Designing a minibinder for a DinB-like protein

The target is a DinB-like domain-containing protein from Planctomycetia.

Target sequence: MPPTGELARIDDELRRAYDGDCWHGPPLLEVLQGITAQTAAAQHPPLTHSIWALVNHLAAWIEVAARRITEWRAINEPDAGNFPPVTDTSDTAWAATLKDLDRQHKALLGVVANLAPEKLDSTVPGKNYAVAVMLHGTSQHYAYHAGQIALLKKLVSK

Starting binder: DDDDDDSDDSVARYLDRYLDYIQYMMSIAANDDDDFSEEEIVELLEDLEKDDFWDKFFSGDFEDLESLF

Co-folded model of the target and the binder:
């Protein structure tokens, strides 16, 4: 027996934006396919954010969304900042970054799966929006940066 | 069953604007005939970096949700 229609819809949106079938384009994981550590780390002046920086940014905010729910307290930004720095640009570090992104996504899915449906209407601590708004926003955040990464991939290939 | 004027679902309303924009970005990225120059792609990416909506949304650096639009 599924929880509420909105909770089921949030779960579906997160899954589709990450590795499912999206109407707006390829999901995040598909966009990331084939990106090497060197491509991910590449700087693109005058742009300030590499693909790697965007992936770190996504993973960090997914973690914040999950922690706001599980810890139920005000958390304004990720512990490592809005764009956690890229210091090790090795293949091993890139693989670890992708593994961390996947881990954070799956952890958020677990939080959503265990969420009491009435909690969706609760205001996120320290914010002026509901848990449901944050979670819908999180799925759109995946899609937004997937589009950005897709454009950066095209730029590199020119 | 969603109704067609969903004023109570503020998330769907404001996120619909980004859905079209996301589709636009993806269509440019998938464009095989190179209608878009390197400079045009960079300009679009610059505009995306200047957009502080997501920073404000997640960090909570705003007074109310409507102020982000």
């Amino acid at each position: 027996m599924p929880p509420t229609g909105e909770l089921a819809r949030i779960d579906d949106e997160l899954r589709r934006a990450y590795d499912g079938d999206c109407w707006h384009g390829p999901p995040l994981l598909e966009v990331l396919q084939g990106i090497t550590a060197q491509t991910a780390a590449a700087q693109h002046p005058p742009l300030t954010h590499s693909i790697w920086a965007l992936v770190n940014h996504l993973a960090a905010w997914i973690e914040v969304a999950a922690r706001r729910i599980t810890e139920w307290r005000a958390i304004n930004e990720p512990d490592a900042g809005n764009f956690p720095p890229v210091t090790d640009t090795s293949d091993t570090a890139w693989a670890a970054t992708l593994k961390d992104l996947d881990r954070q996504h799956k952890a958020l899915l677990g939080v959503v799966a265990n969420l009491a449906p009435e909690k969706l209407d609760s205001t996120v601590p320290g914010k002026n929006y509901a848990v449901a708004v944050m979670l819908h926003g999180t799925s759109q955040h995946y899609a937004y940066h997937a589009g950005q990464i897709a454009l950066l991939k095209k730029l590199v290939s020119k | 069953d969603d109704d067609d004027d969903d004023s109570d679902d503020s998330v769907a309303r404001y996120l619909d604007r980004y859905l079209d924009y996301i589709q636009y970005m993806m269509s440019i990225a998938a464009n095989d005939d190179d209608d878009f120059s390197e400079e045009e792609i960079v300009e679009l990416l610059e505009d995306l970096e200047k957009d502080d909506f997501w920073d404000k949304f997640f960090s909570g650096d705003f007074e109310d949700l409507e102020s982000l639009f």

Every structure and binding outcome here is a computer prediction, with nothing measured.

What happens when the binder takes L15V, Q23H, L44M and L48R? In that order, the original residues touch the target's Gln140, His24, Leu151 and Tyr144.

Prediction: Binding is much weaker, so the starting binder remains the working design. Val15 no longer reaches Gln140, while the other three keep their partners. A shortened side chain and a new charge at a packing position could both contribute.

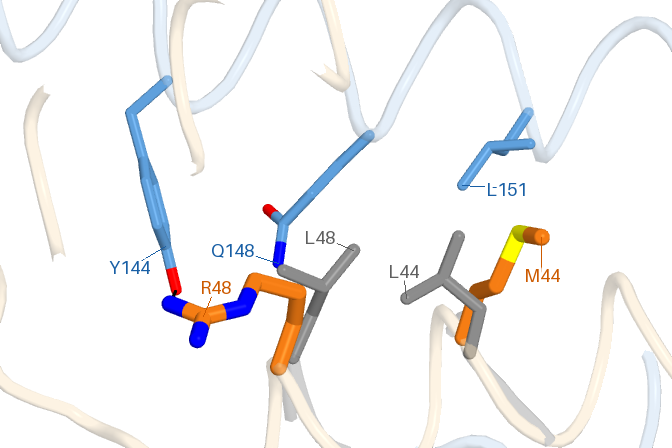
L48R and L44M near target Tyr144 and Leu151, with old side chains gray, new ones orange and target residues blue. Dashes in these pictures mark polar contacts in a single prediction; the discussion ignores those that don't recur across predictions.

What about A29L and I41M? The binder's Ala29 rests on target Ala150, and Ile41 lies against target Lys154, Leu155 and Lys158.

Prediction: Computed binding goes down. Met41 keeps its partners and Leu29 adds target Gly147 and Leu151, but binder Ile22 and Ile28 each lose a contact. The bulkier leucine may crowd a close fit.

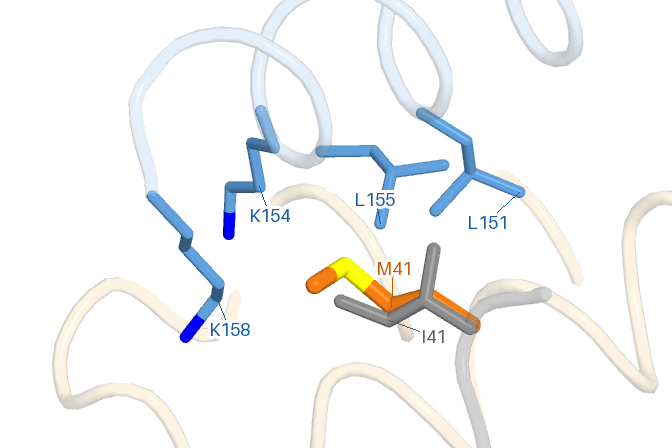
I41M beside target Lys154, Leu155 and Lys158.

How does the binder fare with E49L and D64L? Its Glu49 packs along target residues 47 to 49, hydrogen bonding to Thr48 and the backbone of Thr48 and His49. Asp64 has no lasting contact.

Prediction: The modelled interface deteriorates. Leu49 touches target Leu47, Leu54 and Gln148, and Leu64 stays unengaged. Leucine's side chain cannot accept hydrogen bonds, which probably leaves the target loop's backbone without a partner.

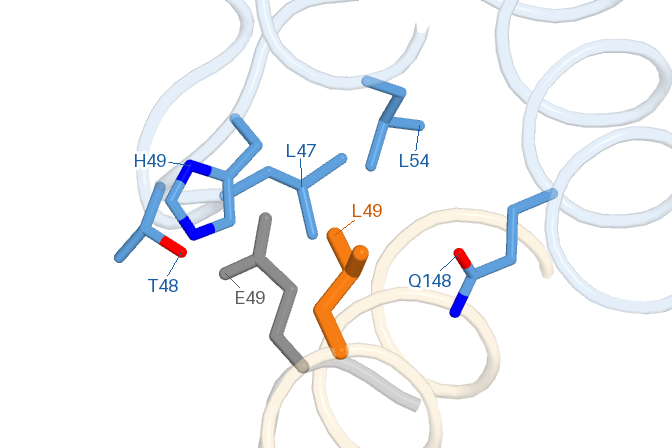
E49L among target Leu47, Thr48, His49 and Gln148.

What do M26F and I28V do? The binder's Met26 sits against target Gly25, Pro26, Ala146 and Gly147, while Ile28 touches target Leu151.

Prediction: Binding is stronger, and this variant becomes the working design. Phe26 keeps methionine's partners and adds target His24, Val31 and Ala150, while Val28 still meets Leu151. Small target residues plausibly leave room for a broad ring, though the two mutations are not separated.

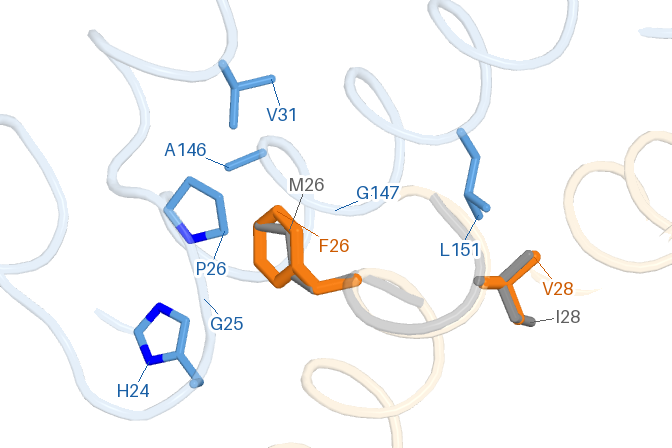
M26F and I28V near target His24, Pro26, Val31 and Leu151.

Suppose the binder now takes L19V, D34A, L45F and L48M? Leu19 touches target Trp23, Asp34 grazes target Lys158, and Leu48 meets target Tyr144. Leu45 nestles among the target's Leu47, Gln148, Leu151 and Leu152.

Prediction: This variant is far less likely to bind, by the model. The mutated positions mostly keep their partners, though binder Leu65 leaves target Lys127 and Asn128. Phe45 may be too bulky for its leucine-lined site, but the contacts do not explain so large a drop.

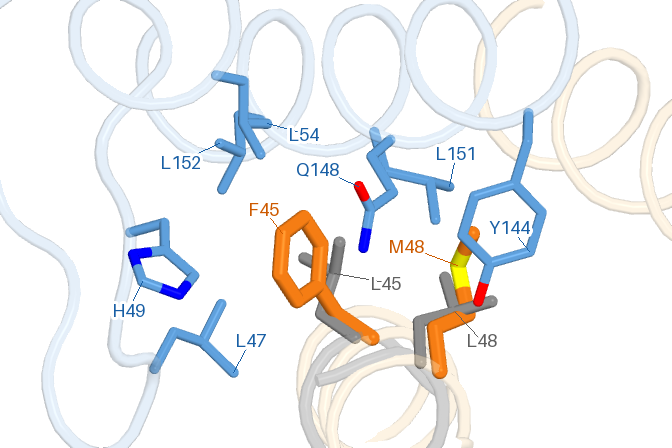
L45F and L48M near target Leu47, Tyr144, Gln148 and Leu152.

Where do D9L, M25I and V28I lead? The binder's Asp9 has no regular partner, Met25 spans target Tyr144, Gly147 and Leu151, and Val28 touches that same leucine.

Prediction: Computed binding is about level, and the working design stays. Ile25 gives up Tyr144 but holds the other two, Ile28 keeps Leu151, and Leu9 finds no partner. This patch seems to tolerate some exchange of hydrophobic side chains.

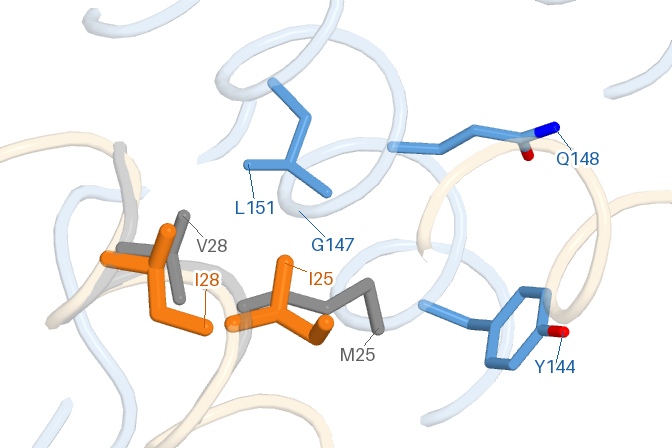
M25I and V28I against target Tyr144, Gly147 and Leu151.

And I22L with M25S? The binder's Ile22 touches target His24, Ala143 and Tyr144, adjoining Met25's patch of Tyr144, Gly147 and Leu151.

Prediction: The pair diminishes binding. Leu22 retains only Ala143, and Ser25 only Leu151. Differently branched leucine and small, polar serine likely cover this stretch of target helix less well.

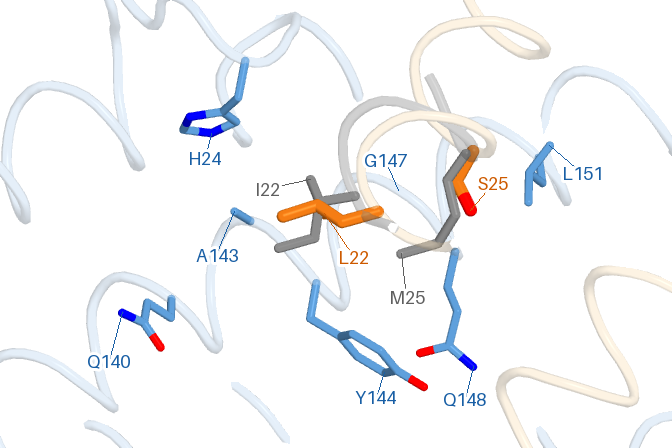
I22L and M25S near target His24, Ala143, Tyr144 and Leu151.

What follows from Q23L, M25H, F36Q and E49I? Binder Gln23 touches target His24, Met25 covers the patch around target Gly147, Phe36 bonds through its backbone to target Lys158, and Glu49 grips the target's Thr48 loop.

Prediction: Computed binding falls sharply, and the model cannot place the binder reliably. With no contacts to inspect, we can only suspect the removal of glutamate's hydrogen bonds and the polar histidine on a hydrophobic patch.

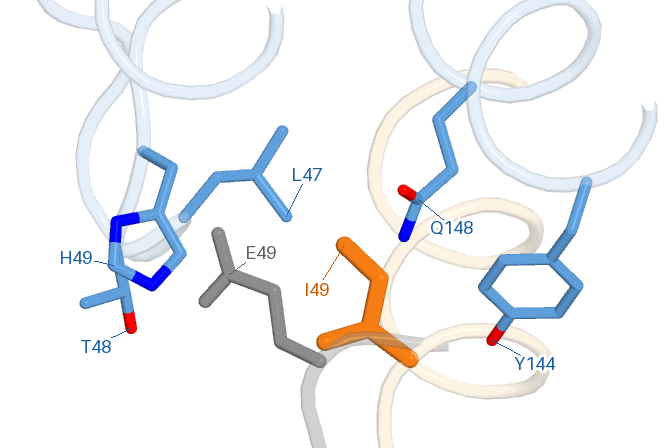
E49I beside target Leu47, Thr48 and His49.

How about L15Y, L19M, E46V and D55L? On the target, Leu15 touches Gln140, Leu19 touches Trp23, Glu46 lies on Pro46 and Leu47, and Asp55 hydrogen bonds to Asn82.

Prediction: Binding is weaker. Tyr15 keeps Gln140 and Met19 adds target His24, but Val46 loses Pro46 and Leu55 only brushes Asn82. Those losses, along with binder Leu65 leaving the target, may outweigh the gain.

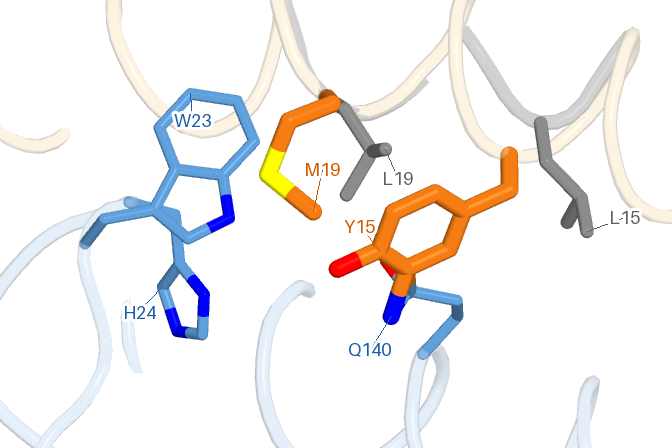
L19M and L15Y near target Trp23, His24 and Gln140.

What comes of A29G, E38W and F57I? Binder Ala29 meets target Ala150 and Leu151, and Glu38 meets target Leu155. Phe57 covers target Tyr129, Val133, Met134 and Gly137, with a backbone hydrogen bond to the tyrosine.

Prediction: The modelled interface deteriorates greatly, with no dependable arrangement of the two chains. Glycine can destabilize a helix, tryptophan adds bulk, and isoleucine lacks phenylalanine's flat face; any could contribute.

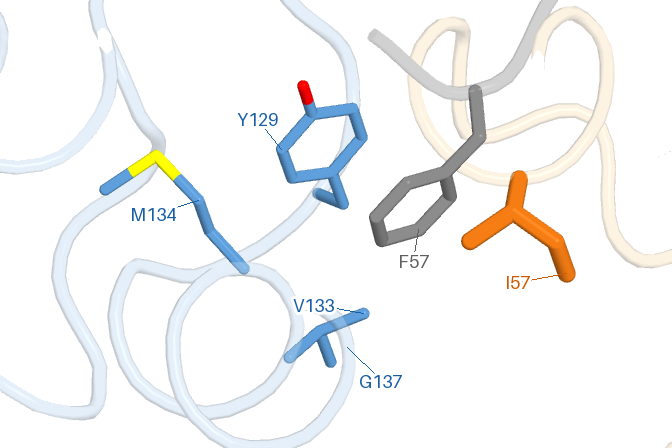
F57I near target Tyr129, Val133, Met134 and Gly137.

What if the mutations are D34E, E49Y, D51N and L65F? Binder Asp34 and Asp51 just graze target Lys158 and Tyr144, respectively. Glu49 bonds to the target's Thr48 loop, and Leu65 lies along target residues 127 to 129.

Prediction: Computed binding goes down. Tyr49 packs on the loop and bonds to target His49's backbone, but loses the bonds to Thr48. The other three make no stable contact. A phenol probably cannot replace a carboxylate's several bonds, though losing Leu65's packing may also matter.

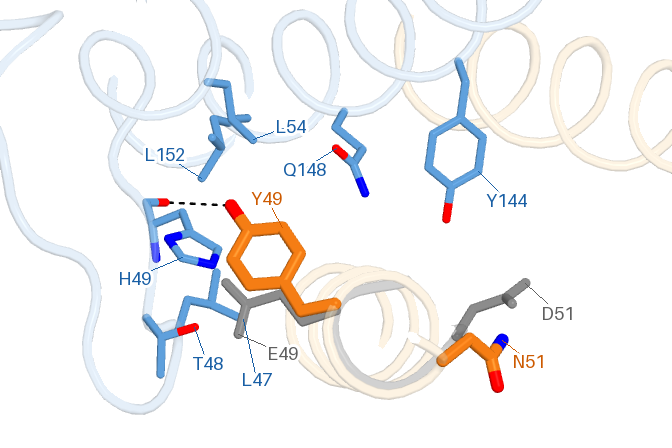
E49Y and D51N near target Thr48, His49 and Tyr144.

What should we expect from D8N, A12M, L19I and A30L? Of these residues in the binder's first helix, only Leu19 has a consistent partner, target Trp23.

Prediction: Together they boost binding and are carried into the working design. On the target, Asn8 bonds to Ala130's backbone and touches Val133, Met12 reaches Val133 and His136, and Leu30 meets Pro26. Ile19 merely skims His24. Putting three idle positions to use likely extends the helix's grip.

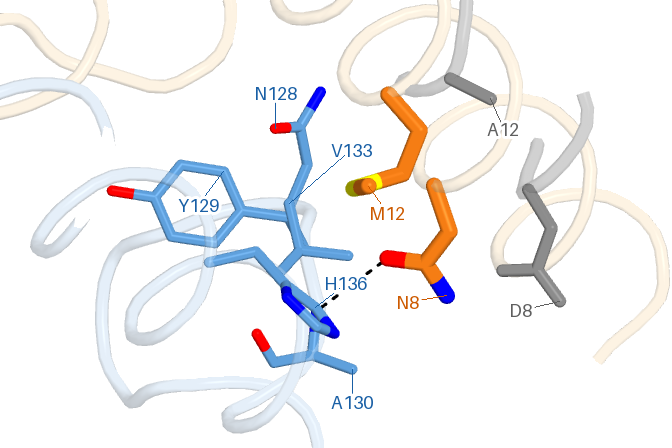
D8N and A12M near target Ala130, Val133 and His136, with the old binder overlaid on the new pose.

How do F57L and F58M play out? Binder Phe57 covers target Tyr129, Val133 and Gly137. Phe58 lies against target Trp61 and His141, its backbone bonding to target Arg68 and Lys127.

Prediction: The variant is less likely to bind, by the model. Leu57 keeps only Tyr129, while Met58 loses His141 and the Lys127 bond. The aromatic rings apparently fill space that these side chains cannot.

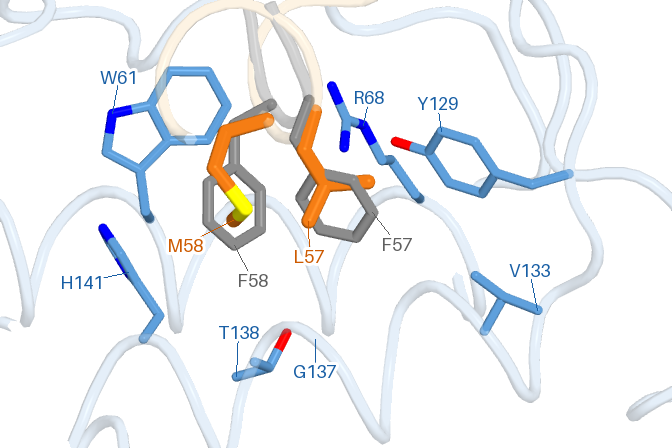
F58M and F57L near target Trp61, Tyr129, Val133 and His141.

What is the effect of F26L, E46G and E49I? Binder Phe26 fills the site between the target's His24 loop and Ala150, Glu46 rests on target Pro46 and Leu47, and Glu49 bonds to the Thr48 loop.

Prediction: Binding is far weaker. Leu26 retains just target Pro26 and Gly147, Gly46 hardly reaches Leu47, and Ile49 loses steady contact. Giving up packing and hydrogen bonds together is the likely cost.

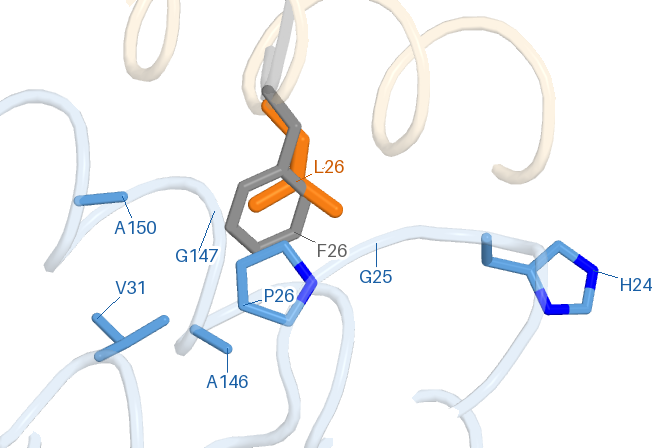
F26L among target His24, Pro26, Val31 and Gly147.

What about F36L, F58W and S59I? Binder Phe36 makes a backbone bond to target Lys158, Phe58 packs against target Trp61 and His141, and Ser59 also touches Trp61.

Prediction: Computed binding is essentially unchanged, so these are not kept. Trp58 adds target Ala65, Thr138 and a hydrogen bond to His141, and Ile59 reaches target Asn82. Leu36 loses its bond, and binder Phe57 leaves target Val133. The larger ring seems to fit, with gains and losses perhaps cancelling.

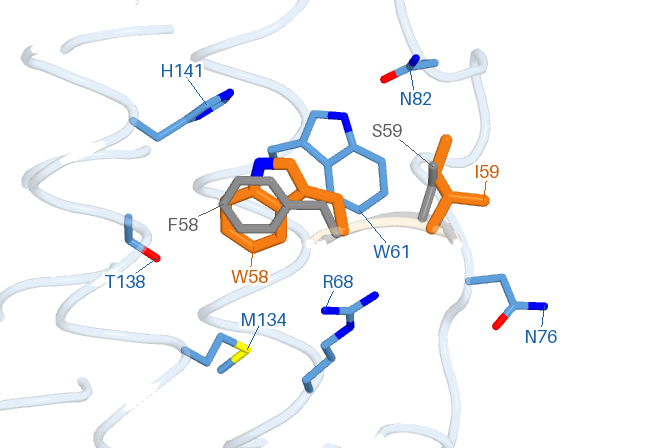
F58W and S59I near target Trp61, Asn82, Thr138 and His141.

Where do S59L and F62Y take us? The binder's Ser59 touches target Trp61, and Phe62 leans on target Asn128.

Prediction: The modelled interface holds about steady, and the working design stands. Leu59 adds target Glu77 and Asn82, while Tyr62 scarcely meets Asn128. Hydrophobic bulk probably earns little against such polar partners.

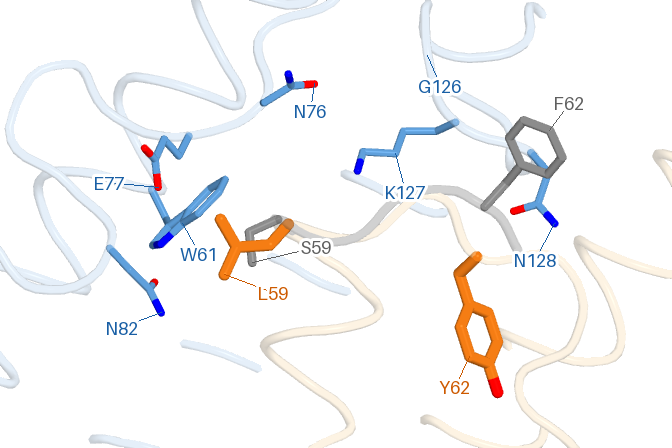
S59L and F62Y near target Trp61, Glu77, Asn82 and Asn128.

What happens with S7T, L15F and F62H? Binder Ser7 and Phe62 both touch target Asn128, while Leu15 lies on target Gly137 and Gln140.

Prediction: Computed binding goes up, and all three mutations are kept. Phe15 adds target Val133 and His136, His62 gains a hydrogen bond to Asn128, and Thr7 retains its contact. A ring over glycine and a polar partner for asparagine are both plausible contributors.

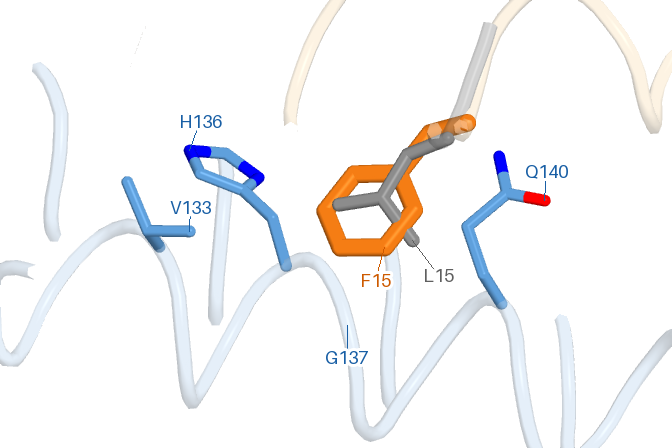
L15F against target Val133, His136, Gly137 and Gln140.

That variant is the best overall, with a confidently modelled interface and predicted binding far stronger than at the start. It carries S7T, D8N, A12M, L15F, L19I, M26F, I28V, A30L and F62H.

Final binder: DDDDDDTNDSVMRYFDRYIDYIQYMFSVALNDDDDFSEEEIVELLEDLEKDDFWDKFFSGDHEDLESLF

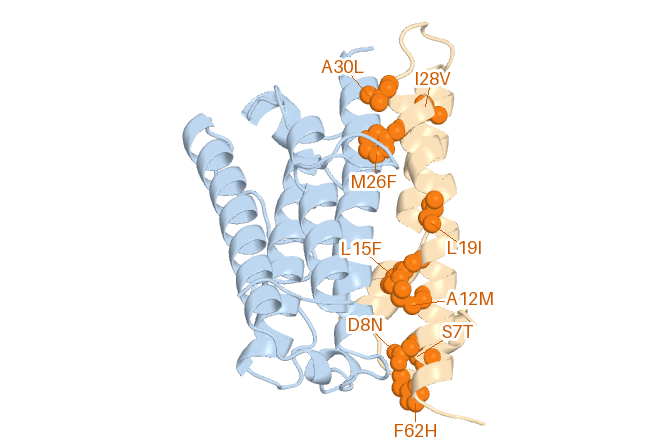
The final complex, with the target pale blue, the binder pale orange and side chains changed from the start as orange spheres.

So what does this target want? The predictions favor hydrophobic coverage of its helix from Val133 to Leu155, with aromatic rings where its glycines leave room. On the binder, that means Phe15, Phe26 and Phe57, an aromatic at 58, and the never-mutated Trp54. Around them sit Met12, Ile22, methionine or isoleucine at 25, a compact Ala29, Leu30, and leucines at 45 and 48. At the target's loops, the predictions favor hydrogen bonding from binder Asn8, Asp55, His62 and especially Glu49, since every variant replacing it has weaker predicted binding.

They argue against shrinking the aromatics, making position 25 polar, putting glycine into interface helices, or trading polar anchors for hydrophobic bulk. Because the mutations come in groups, each single-position preference remains an inference.